User: What surface does this minibinder cover on its target, a bacterial cell wall hydrolase SleB domain-containing protein?

Expert: It covers a loop-rich stretch near the start of the target chain and the neighbouring helices, which mix hydrophobic and charged side chains. All structures and binding effects here are computed, not measured.

User: Here is the target: MRYIMKTAILAAMILTATTAFASSASTFQNPQLEELYTEENRPELYCLAQNIYFEAKSEPLAGQYAVADVVLNRVNDTRYPNSICEVVREGPIKESWKTRQHADLAPKERIYHPIKNRCQFSWYCDGKADTIRDNDAWRLAQIIAYKILHTDKMRGITEGATHYHADYVSPKWASKIQLVGSISTHIFYRWP

And the starting binder, our first template: MTYEEEQEKWLKERLTPEEYEEFLERQKEKYSKMTPDEIIEYLAEFVGDPELYYEEFKKEKAAE

The two are predicted to dock like this:
């Protein structure tokens, strides 16, 4: 277990050298949030912030609120899972080779992984490590998640959208459901 | 430019370098007296509106 990610961590450190310099610029906004909220102590905040970070961290605030609004629209829709963590991690799974070989394991001892590229939110199963390396973007994602979870002020900006895609993508499903509109570089749709 | 860089630029355009350093010191002092929940609530109230930081700072300076 202790040897799993050494090479990935080293490579990530090399790739983020210049971004680490940029991410150290501001302590006045959130000097300590990066380490304080985990899935264990704040599962809804963590999972929502994680999805904002990976889906929209390069978007302006309105785009990040919009991605969060879609997640919450799905949570409130009976066609989707009813928790934030399940919604942002939705996709088919398969049992790990490590436990599949052993017929006598208890269900809790079995390990499952998402099937690559089959998740509703691609970051969760695109085969890349889900490592958070941009602390400024992570801090902002947590703040946005907190605000939308604890106030009503940003809910509804997508007019009930359940789907979106980047403006440089043309998914086949887009022609089959109702267009809501664009916010920043994303195009939003509502599944009736 | 990142969100935090935009906020810093906004404030630096309206504060002298000496005021900006003092602002940073005041923010550090505020956070040192807050719980994590208080910090994120504070930041969530101000997110997207650097004028709120500016107005708070100027109000505090005027009260001295």
């Amino acid at each position: 277990m202790r040897y799993i990610m050494k090479t990935a961590i080293l490579a990530a450190m090399i790739l983020t050298a210049t971004t680490a310099f940029a991410s150290s610029a501001s302590t006045f906004q959130n000097p300590q949030l990066e380490e304080l909220y985990t899935e264990e102590n704040r599962p809804e905040l963590y999972c929502l912030a994680q999805n904002i970070y990976f889906e929209a961290k390069s978007e302006p605030l309105a785009g990040q609120y919009a991605v969060a609004d879609v997640v919450l629209n799905r949570v409130n829709d009976t066609r989707y899972p009813n928790s934030i963590c399940e919604v942002v991690r939705e996709g088919p799974i398969k049992e790990s080779w490590k436990t599949r070989q052993h017929a006598d394991l208890a269900p809790k001892e079995r390990i499952y992984h998402p099937i690559k590229n089959r998740c509703q939110f691609s970051w969760y199963c695109d085969g890349k490590a889900d490592t958070i390396r941009d602390n400024d973007a992570w801090r902002l994602a947590q703040i946005i998640a907190y605000k939308i979870l604890h106030t009503d002020k940003m809910r509804g900006i997508t007019e009930g959208a359940t789907h979106y895609h980047a403006d440089y993508v043309s998914p086949k499903w887009a022609s089959k459901i109702q267009l809501v509109g664009s916010i920043s570089t994303h195009i939003f749709y509502r599944w009736p | 430019m990142t969100y935090e860089e935009e906020q810093e630029k906004w404030l630096k355009e309206r504060l002298t370098p000496e005021e900006y350093e003092e602002f940073l010191e005041r923010q550090k002092e505020k956070y040192s007296k807050m719980t994590p929940d208080e910090i994120i609530e504070y930041l969530a109230e101000f997110v997207g509106d650097p004028e709120l930081y500016y107005e708070e700072f100027k109000k505090e300076k005027a009260a001295e």

Will Leu24→Ala with Phe46→Arg let the binder engage the target more strongly?

Expert: Yes, more strongly by prediction, so this mutant becomes the template. In the binder's second helix, Leu24 rests against target Phe28, while the smaller alanine just grazes target Ala25 and Thr27. Position 46 makes no lasting contact either way. The pose shifts, so removing bulk may let the binder settle differently, but neither mutation is tested alone.

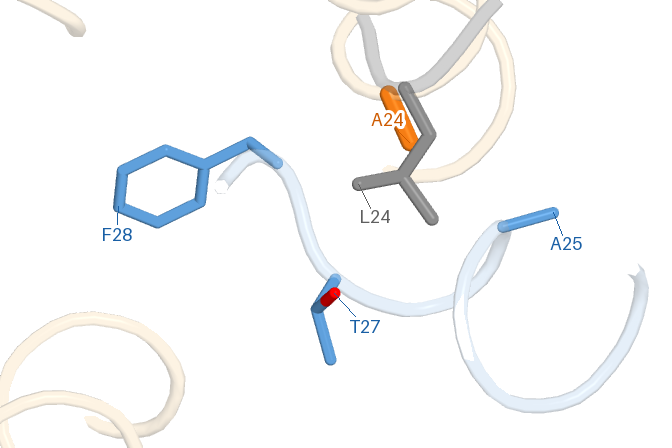
Leu24→Ala near target Ala25, Thr27 and Phe28, with the old side chain gray, the new one orange and target residues blue. Only one of the repeated predictions is pictured each time, with dashes for its possible hydrogen bonds; the text counts only contacts that most of the models share.

User: Is the mutant with Glu8→Lys, Phe23→Leu and Tyr31→Arg an improvement?

Expert: No, it's a predicted step backward, and the template stays. Arg31 gains a hydrogen bond to the backbone of target Thr27, and Leu23 brushes target Phe28. However, position 8 loses its faint touch on target Ser26, and binder Tyr3 leaves target Leu61. That lost hydrophobic contact may outweigh the gains.

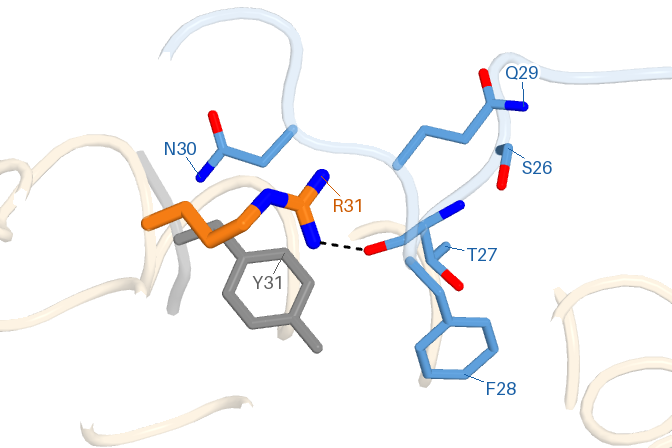
Tyr31→Arg beside target Ser26 through Asn30.

User: Should I expect Lys28→Ala, Pro36→Asp and Val47→Asp to boost binding?

Expert: No, expect a steep decline, with no reliable complex predicted. In the template, Lys28 meets target Phe21 and Ala25, Pro36 meets target Leu36, and Val47 nestles among target Leu61, Ile143 and Lys147. Burying aspartate against hydrophobic groups is costly, which could explain the result.

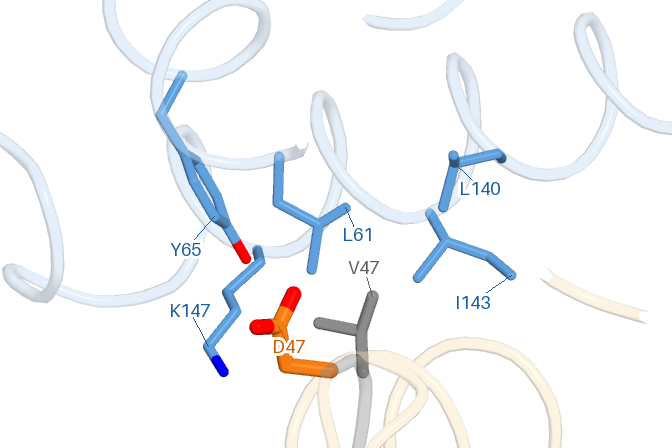
Val47→Asp overlaid on the template's pose, near target Leu61, Ile143 and Lys147.

User: Do Ala24→His and Glu41→Ala make the binder stickier?

Expert: No, it's predicted to be about equally sticky, so neither is kept. His24 hydrogen-bonds to the backbone of target Ala25 and lies along Ser26 and Thr27. In the binder's third helix, alanine still reaches target Tyr146, suggesting that this contact doesn't need glutamate's charge.

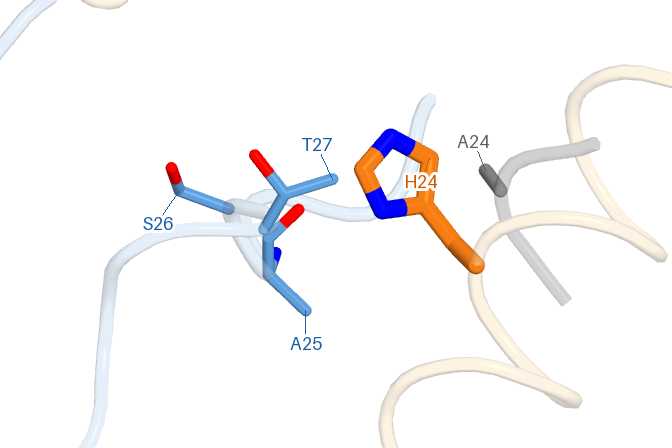
Ala24→His beside target Ala25, Ser26 and Thr27.

User: Will Gln7→Leu, Arg14→His and Ile39→Lys strengthen engagement?

Expert: Yes, the prediction improves, and all three enter the template. Leu7, in the first helix, offers target Phe28 a more hydrophobic partner than glutamine. Ile39 only skims target Asn30, whereas lysine forms a salt bridge with target Glu34. Position 14 stays off the interface, and binder Tyr31 and Leu43 gain contact with target Pro31. The credit can't be divided.

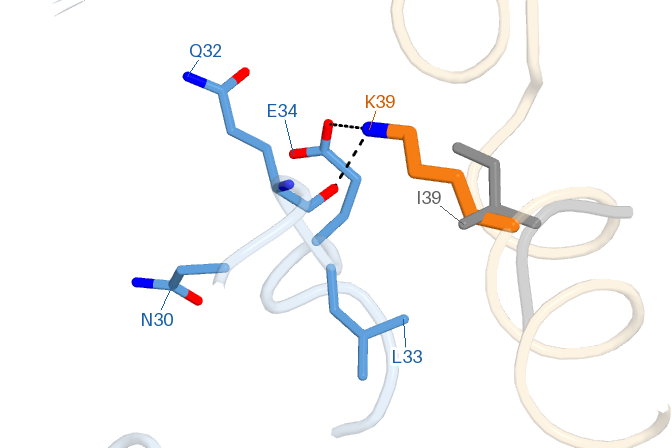
Ile39→Lys near target Asn30 and Glu34.

User: Do Thr2→Gly, Glu4→Asp, Glu8→Lys and Tyr31→Phe improve on that?

Expert: Yes, they're a predicted improvement and are carried forward. Lys8 reaches target Phe28, which Glu8 does not. Asp4 preserves the salt bridge to target Arg139, though it remains near the like-charged Asp136. Phe31 keeps the contact with target Pro31, and position 2 has no stable partner. Glu8→Lys also appears in an earlier, weaker mutant, so it's no guarantee of a gain.

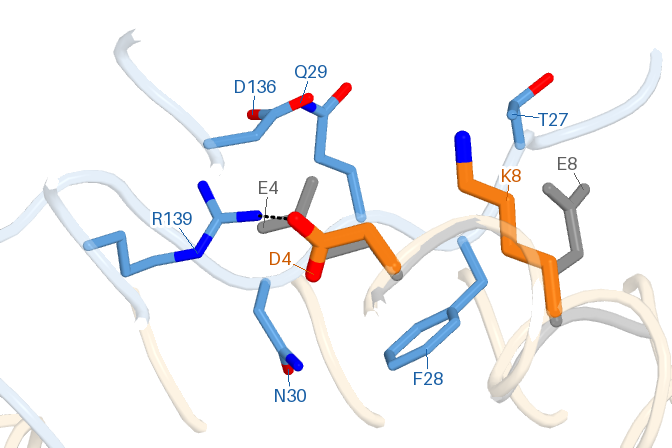
Glu4→Asp and Glu8→Lys with target Phe28, Asp136 and Arg139.

User: Should I expect a boost from Tyr3→Phe, Ala24→Met and Phe31→Tyr?

Expert: No, expect a large drop in predicted binding. Phe3 holds target Leu140 but loses Leu61. Met24 keeps target Phe28 but gives up Ser26 and Thr27, while Tyr31 still meets target Pro31. Binder Gln27 also loses target Phe28, so methionine may be crowding that loop.

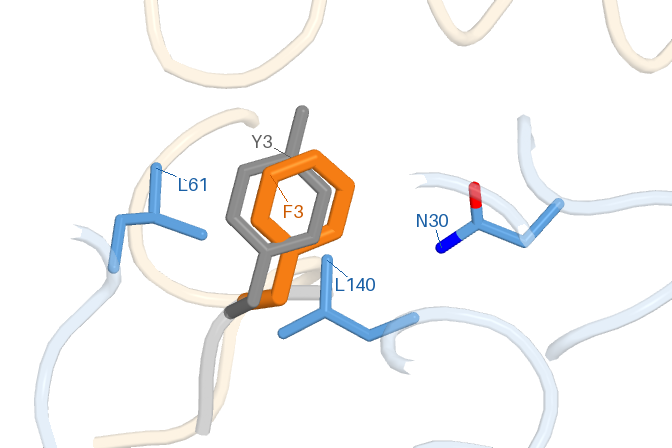
Tyr3→Phe near target Leu61 and Leu140.

User: Do Leu7→Met, Glu21→Leu, Phe23→Ile and Ile40→Arg make it stickier?

Expert: No, far less sticky: the prediction finds no dependable binding arrangement. The template's Leu7 and Phe23 touch target Phe28, and Glu21 touches target Ala25. Ile40 sits among target Leu33, Tyr37, Gln142 and Tyr146, where a long, charged arginine seems the likeliest misfit.

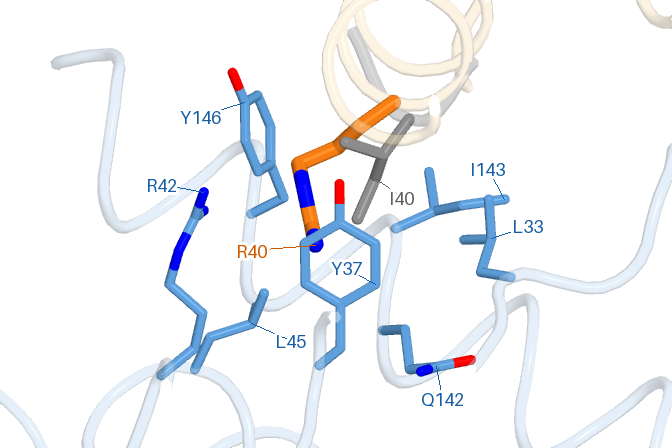
Ile40→Arg overlaid on the template's pose, among target Leu33, Tyr37, Gln142 and Tyr146.

User: Will Glu25→Asp, Asp37→Glu and Leu43→Val tighten the binder's hold?

Expert: No, the modelled hold is much weaker. Asp25 gains a hydrogen bond to target Ser26, and Val43 keeps leucine's partners. Glu37 retains the salt bridge to target Arg42, but trades aspartate's hydrogen bonds with target Tyr37 for one with Tyr146. Binder Pro36 loses its backbone bond to target Tyr37 too, so the longer acid may unseat this end of the third helix.

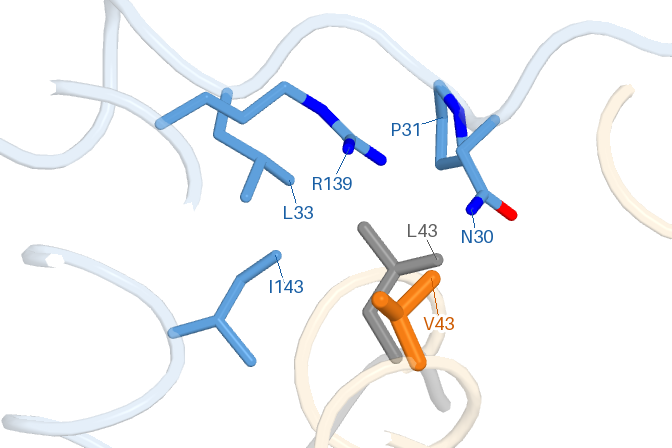
Leu43→Val near target Asn30, Pro31 and Ile143.

User: Is a mutant carrying Lys8→Leu, Asp37→Ala and Leu43→Arg better than the template?

Expert: No, it's a big step backward, with no convincing predicted pose. Lys8's contact with target Phe28 is altered, and alanine can't reproduce Asp37's side-chain bonds to target Tyr37 and Arg42. Arginine also brings charge to Leu43's largely nonpolar seat by target Pro31 and Ile143. Any of these could contribute.

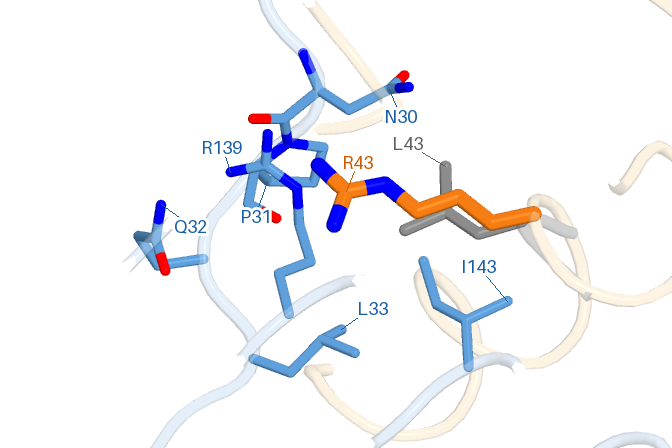
Leu43→Arg overlaid on the template's pose, near target Pro31, Arg139 and Ile143.

User: Should Glu21→Val with Ala24→Asp boost binding?

Expert: No, expect essentially no change in predicted binding, so the template stands. Val21 drops the contact with target Ala25. Asp24 hydrogen-bonds to target Ser26 and still touches Phe28, though no longer Thr27. As with histidine, this loop appears to tolerate a polar residue at binder position 24.

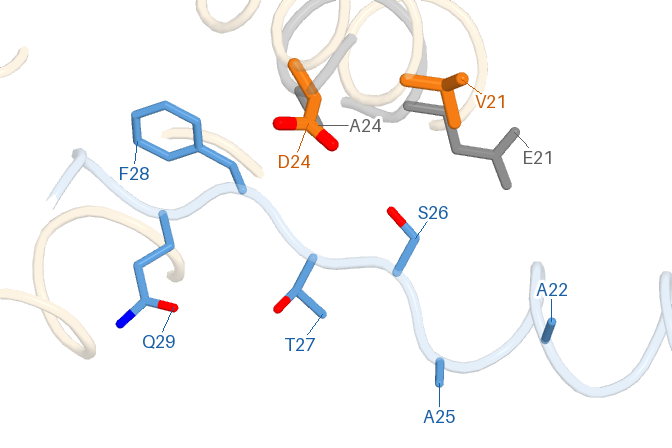
Ala24→Asp and Glu21→Val beside target Ala25 through Phe28.

User: Do Ala24→Leu, Pro36→Asp, Val47→Asp and Tyr53→Ile add stickiness?

Expert: No, predicted binding falls sharply, and no trustworthy complex emerges. Leucine restores bulk beside the target loop, and isoleucine can't make Tyr53's hydrogen bond to target Asn30. The same aspartate pair features in an earlier collapse, which casts suspicion on it without separating position 36 from 47.

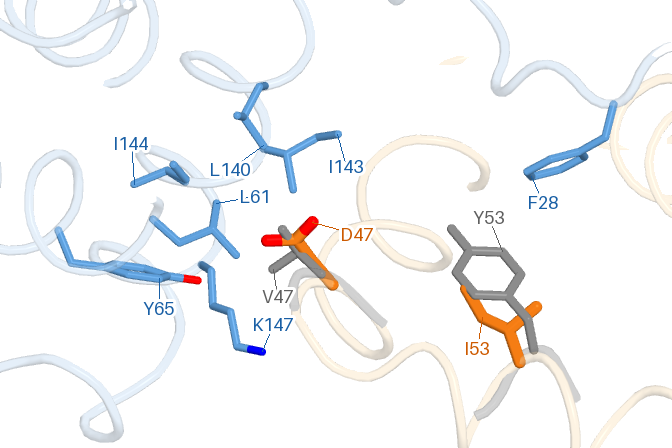
Val47→Asp and Tyr53→Ile overlaid on the template's pose, with target Phe28, Leu61, Ile143 and Lys147.

User: Will Glu21→Asp, Phe23→His, Glu41→Phe and Leu43→Asp give stronger engagement?

Expert: No, far weaker, and the predicted placement is again uncertain. The original residues touch target Ala25, Phe28, Tyr146 and the Pro31–Ile143 patch, respectively. Having fared badly with either charge at position 43, the binder probably needs a hydrophobic residue there, although other mutations accompany both.

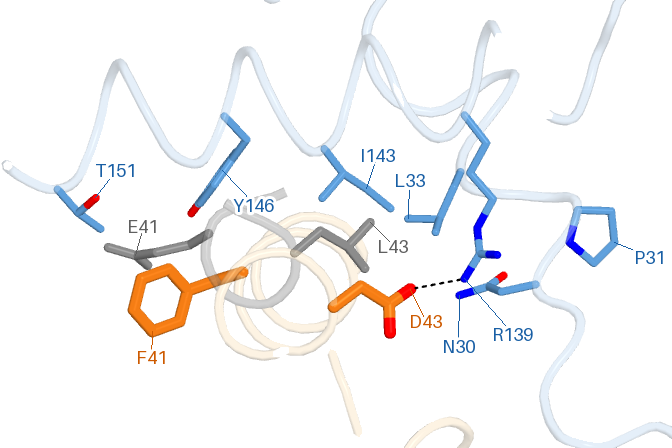
Leu43→Asp and Glu41→Phe overlaid on the template's pose, near target Pro31, Ile143 and Tyr146.

User: Are Glu25→Lys, Glu41→Gln, Leu43→Val and Val47→Ile an improvement?

Expert: No, they're a large predicted setback. All four keep their partners, and Ile47 adds target Leu140. Yet binder Pro36 and Asp37 lose contacts with target Tyr37, and Ile40 loses target Gln142. Both Leu43→Val mutants loosen the hold on target Tyr37, so valine, shorter and less suited to helices, may seat the third helix poorly.

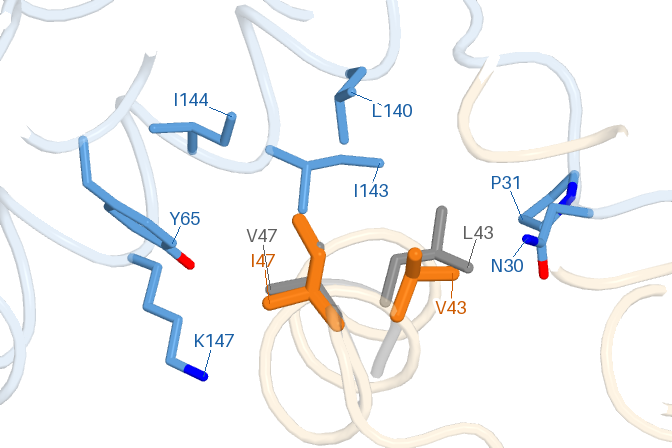
Val47→Ile and Leu43→Val with target Pro31, Leu140, Ile143 and Lys147.

User: Should I expect Leu7→Tyr, Glu21→Phe and Glu41→Met to help?

Expert: No, expect a marked decline in modelled binding. Tyr7 loses target Phe28, as does binder Leu11, and Phe21 loses target Ala25. Met41 still meets target Tyr146. The larger ring at position 7 may disturb the cluster around target Phe28.

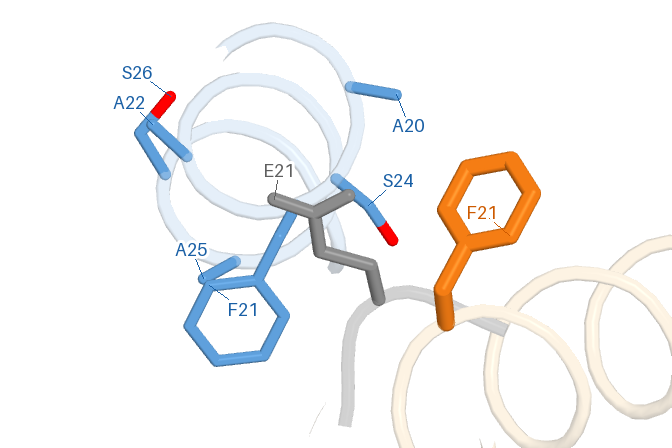
Glu21→Phe near target Ala22, Ala25 and Ser26.

User: Do Leu7→Phe and Phe23→Ala make the binder stickier?

Expert: No, it's predicted to be much less sticky. Both positions still touch target Phe28, and Phe7 adds target Gln29, but binder Leu43 and Tyr53 lose target Asn30. Moving the bulk from one helix to the other may reshape the cradle for this loop, though the contacts don't clearly explain so large a fall.

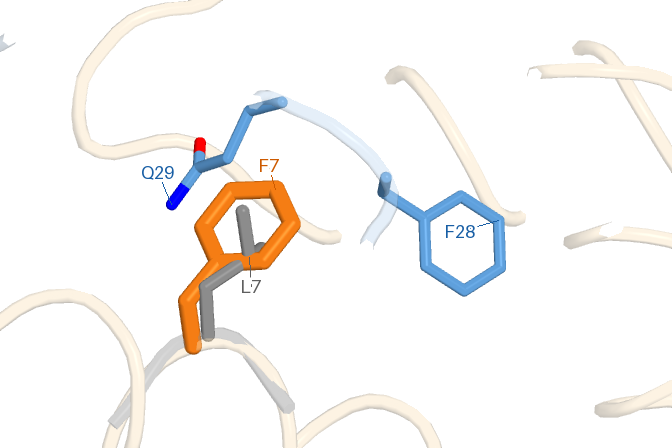
Leu7→Phe by target Phe28 and Gln29, with the old binder overlaid on the new pose.

User: Will Asp4→Trp, Glu41→Trp and Ala44→Tyr let it engage more strongly?

Expert: No, much less strongly in the prediction. Trp4 spreads over target Asn30, Asp136, Leu140 and Ile143 but forfeits the Arg139 salt bridge. Tyr44 adds target Thr151, while Trp41 loses target Tyr146. Binder Pro36 and Asp37 lose their backbone bonds to target Tyr37, suggesting that the added bulk displaces the third helix.

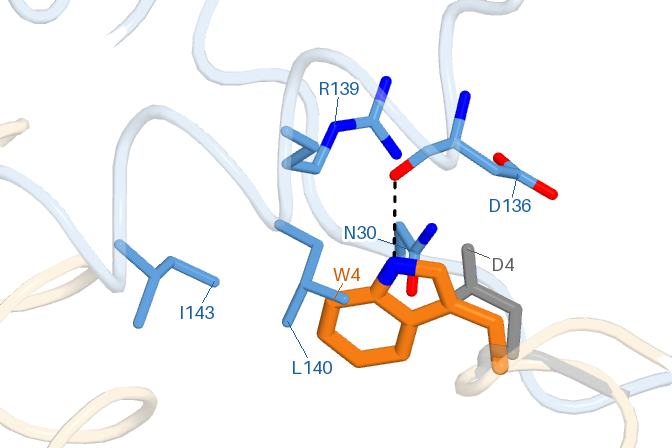
Asp4→Trp among target Asn30, Asp136, Arg139, Leu140 and Ile143.

User: Which design is best overall?

Expert: The template that combines Leu24→Ala and Phe46→Arg; Gln7→Leu, Arg14→His and Ile39→Lys; and Thr2→Gly, Glu4→Asp, Glu8→Lys and Tyr31→Phe. It's predicted to bind far better than the start, with a confidently modelled interface.

Its sequence is: MGYDEELKKWLKEHLTPEEYEEFAERQKEKFSKMTPDEKIEYLAERVGDPELYYEEFKKEKAAE

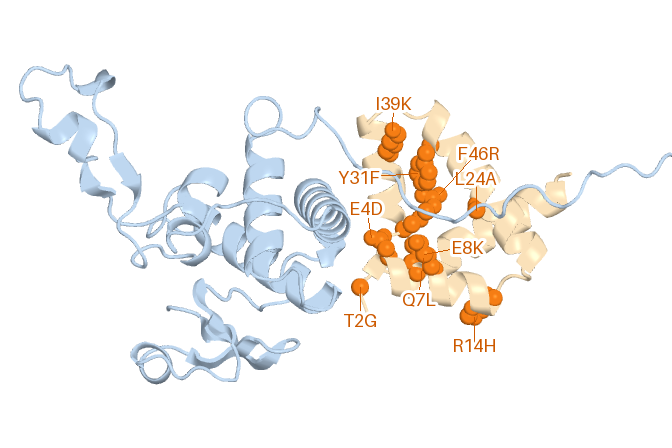
The whole final complex, with the target pale blue, the binder pale orange and side chains that differ from the start as orange spheres.

User: So what does this target want from a binder?

Expert: The predictions favor a mostly hydrophobic cradle for target Phe28, built from binder Leu7, Leu11 and Phe23 with Lys8, Tyr20 and Gln27 alongside. Position 24 suits alanine and seems to tolerate histidine or aspartate. Binder Ile40, Leu43 and Val47 supply aliphatic contacts along the target surface from Pro31 and Leu33 to Ile143 and Tyr146, while Tyr3 covers target Leu61 and Leu140.

They also favor keeping the polar anchors: an acid at binder position 4 for target Arg139, and Pro36 with Asp37 for target Tyr37 and Arg42. Since mutations come in groups, the cautions are inferences: avoid charge at binder positions 40, 43 and 47, valine at 43, aromatic rings at 7, and extra bulk that costs the hydrogen bonds to target Tyr37.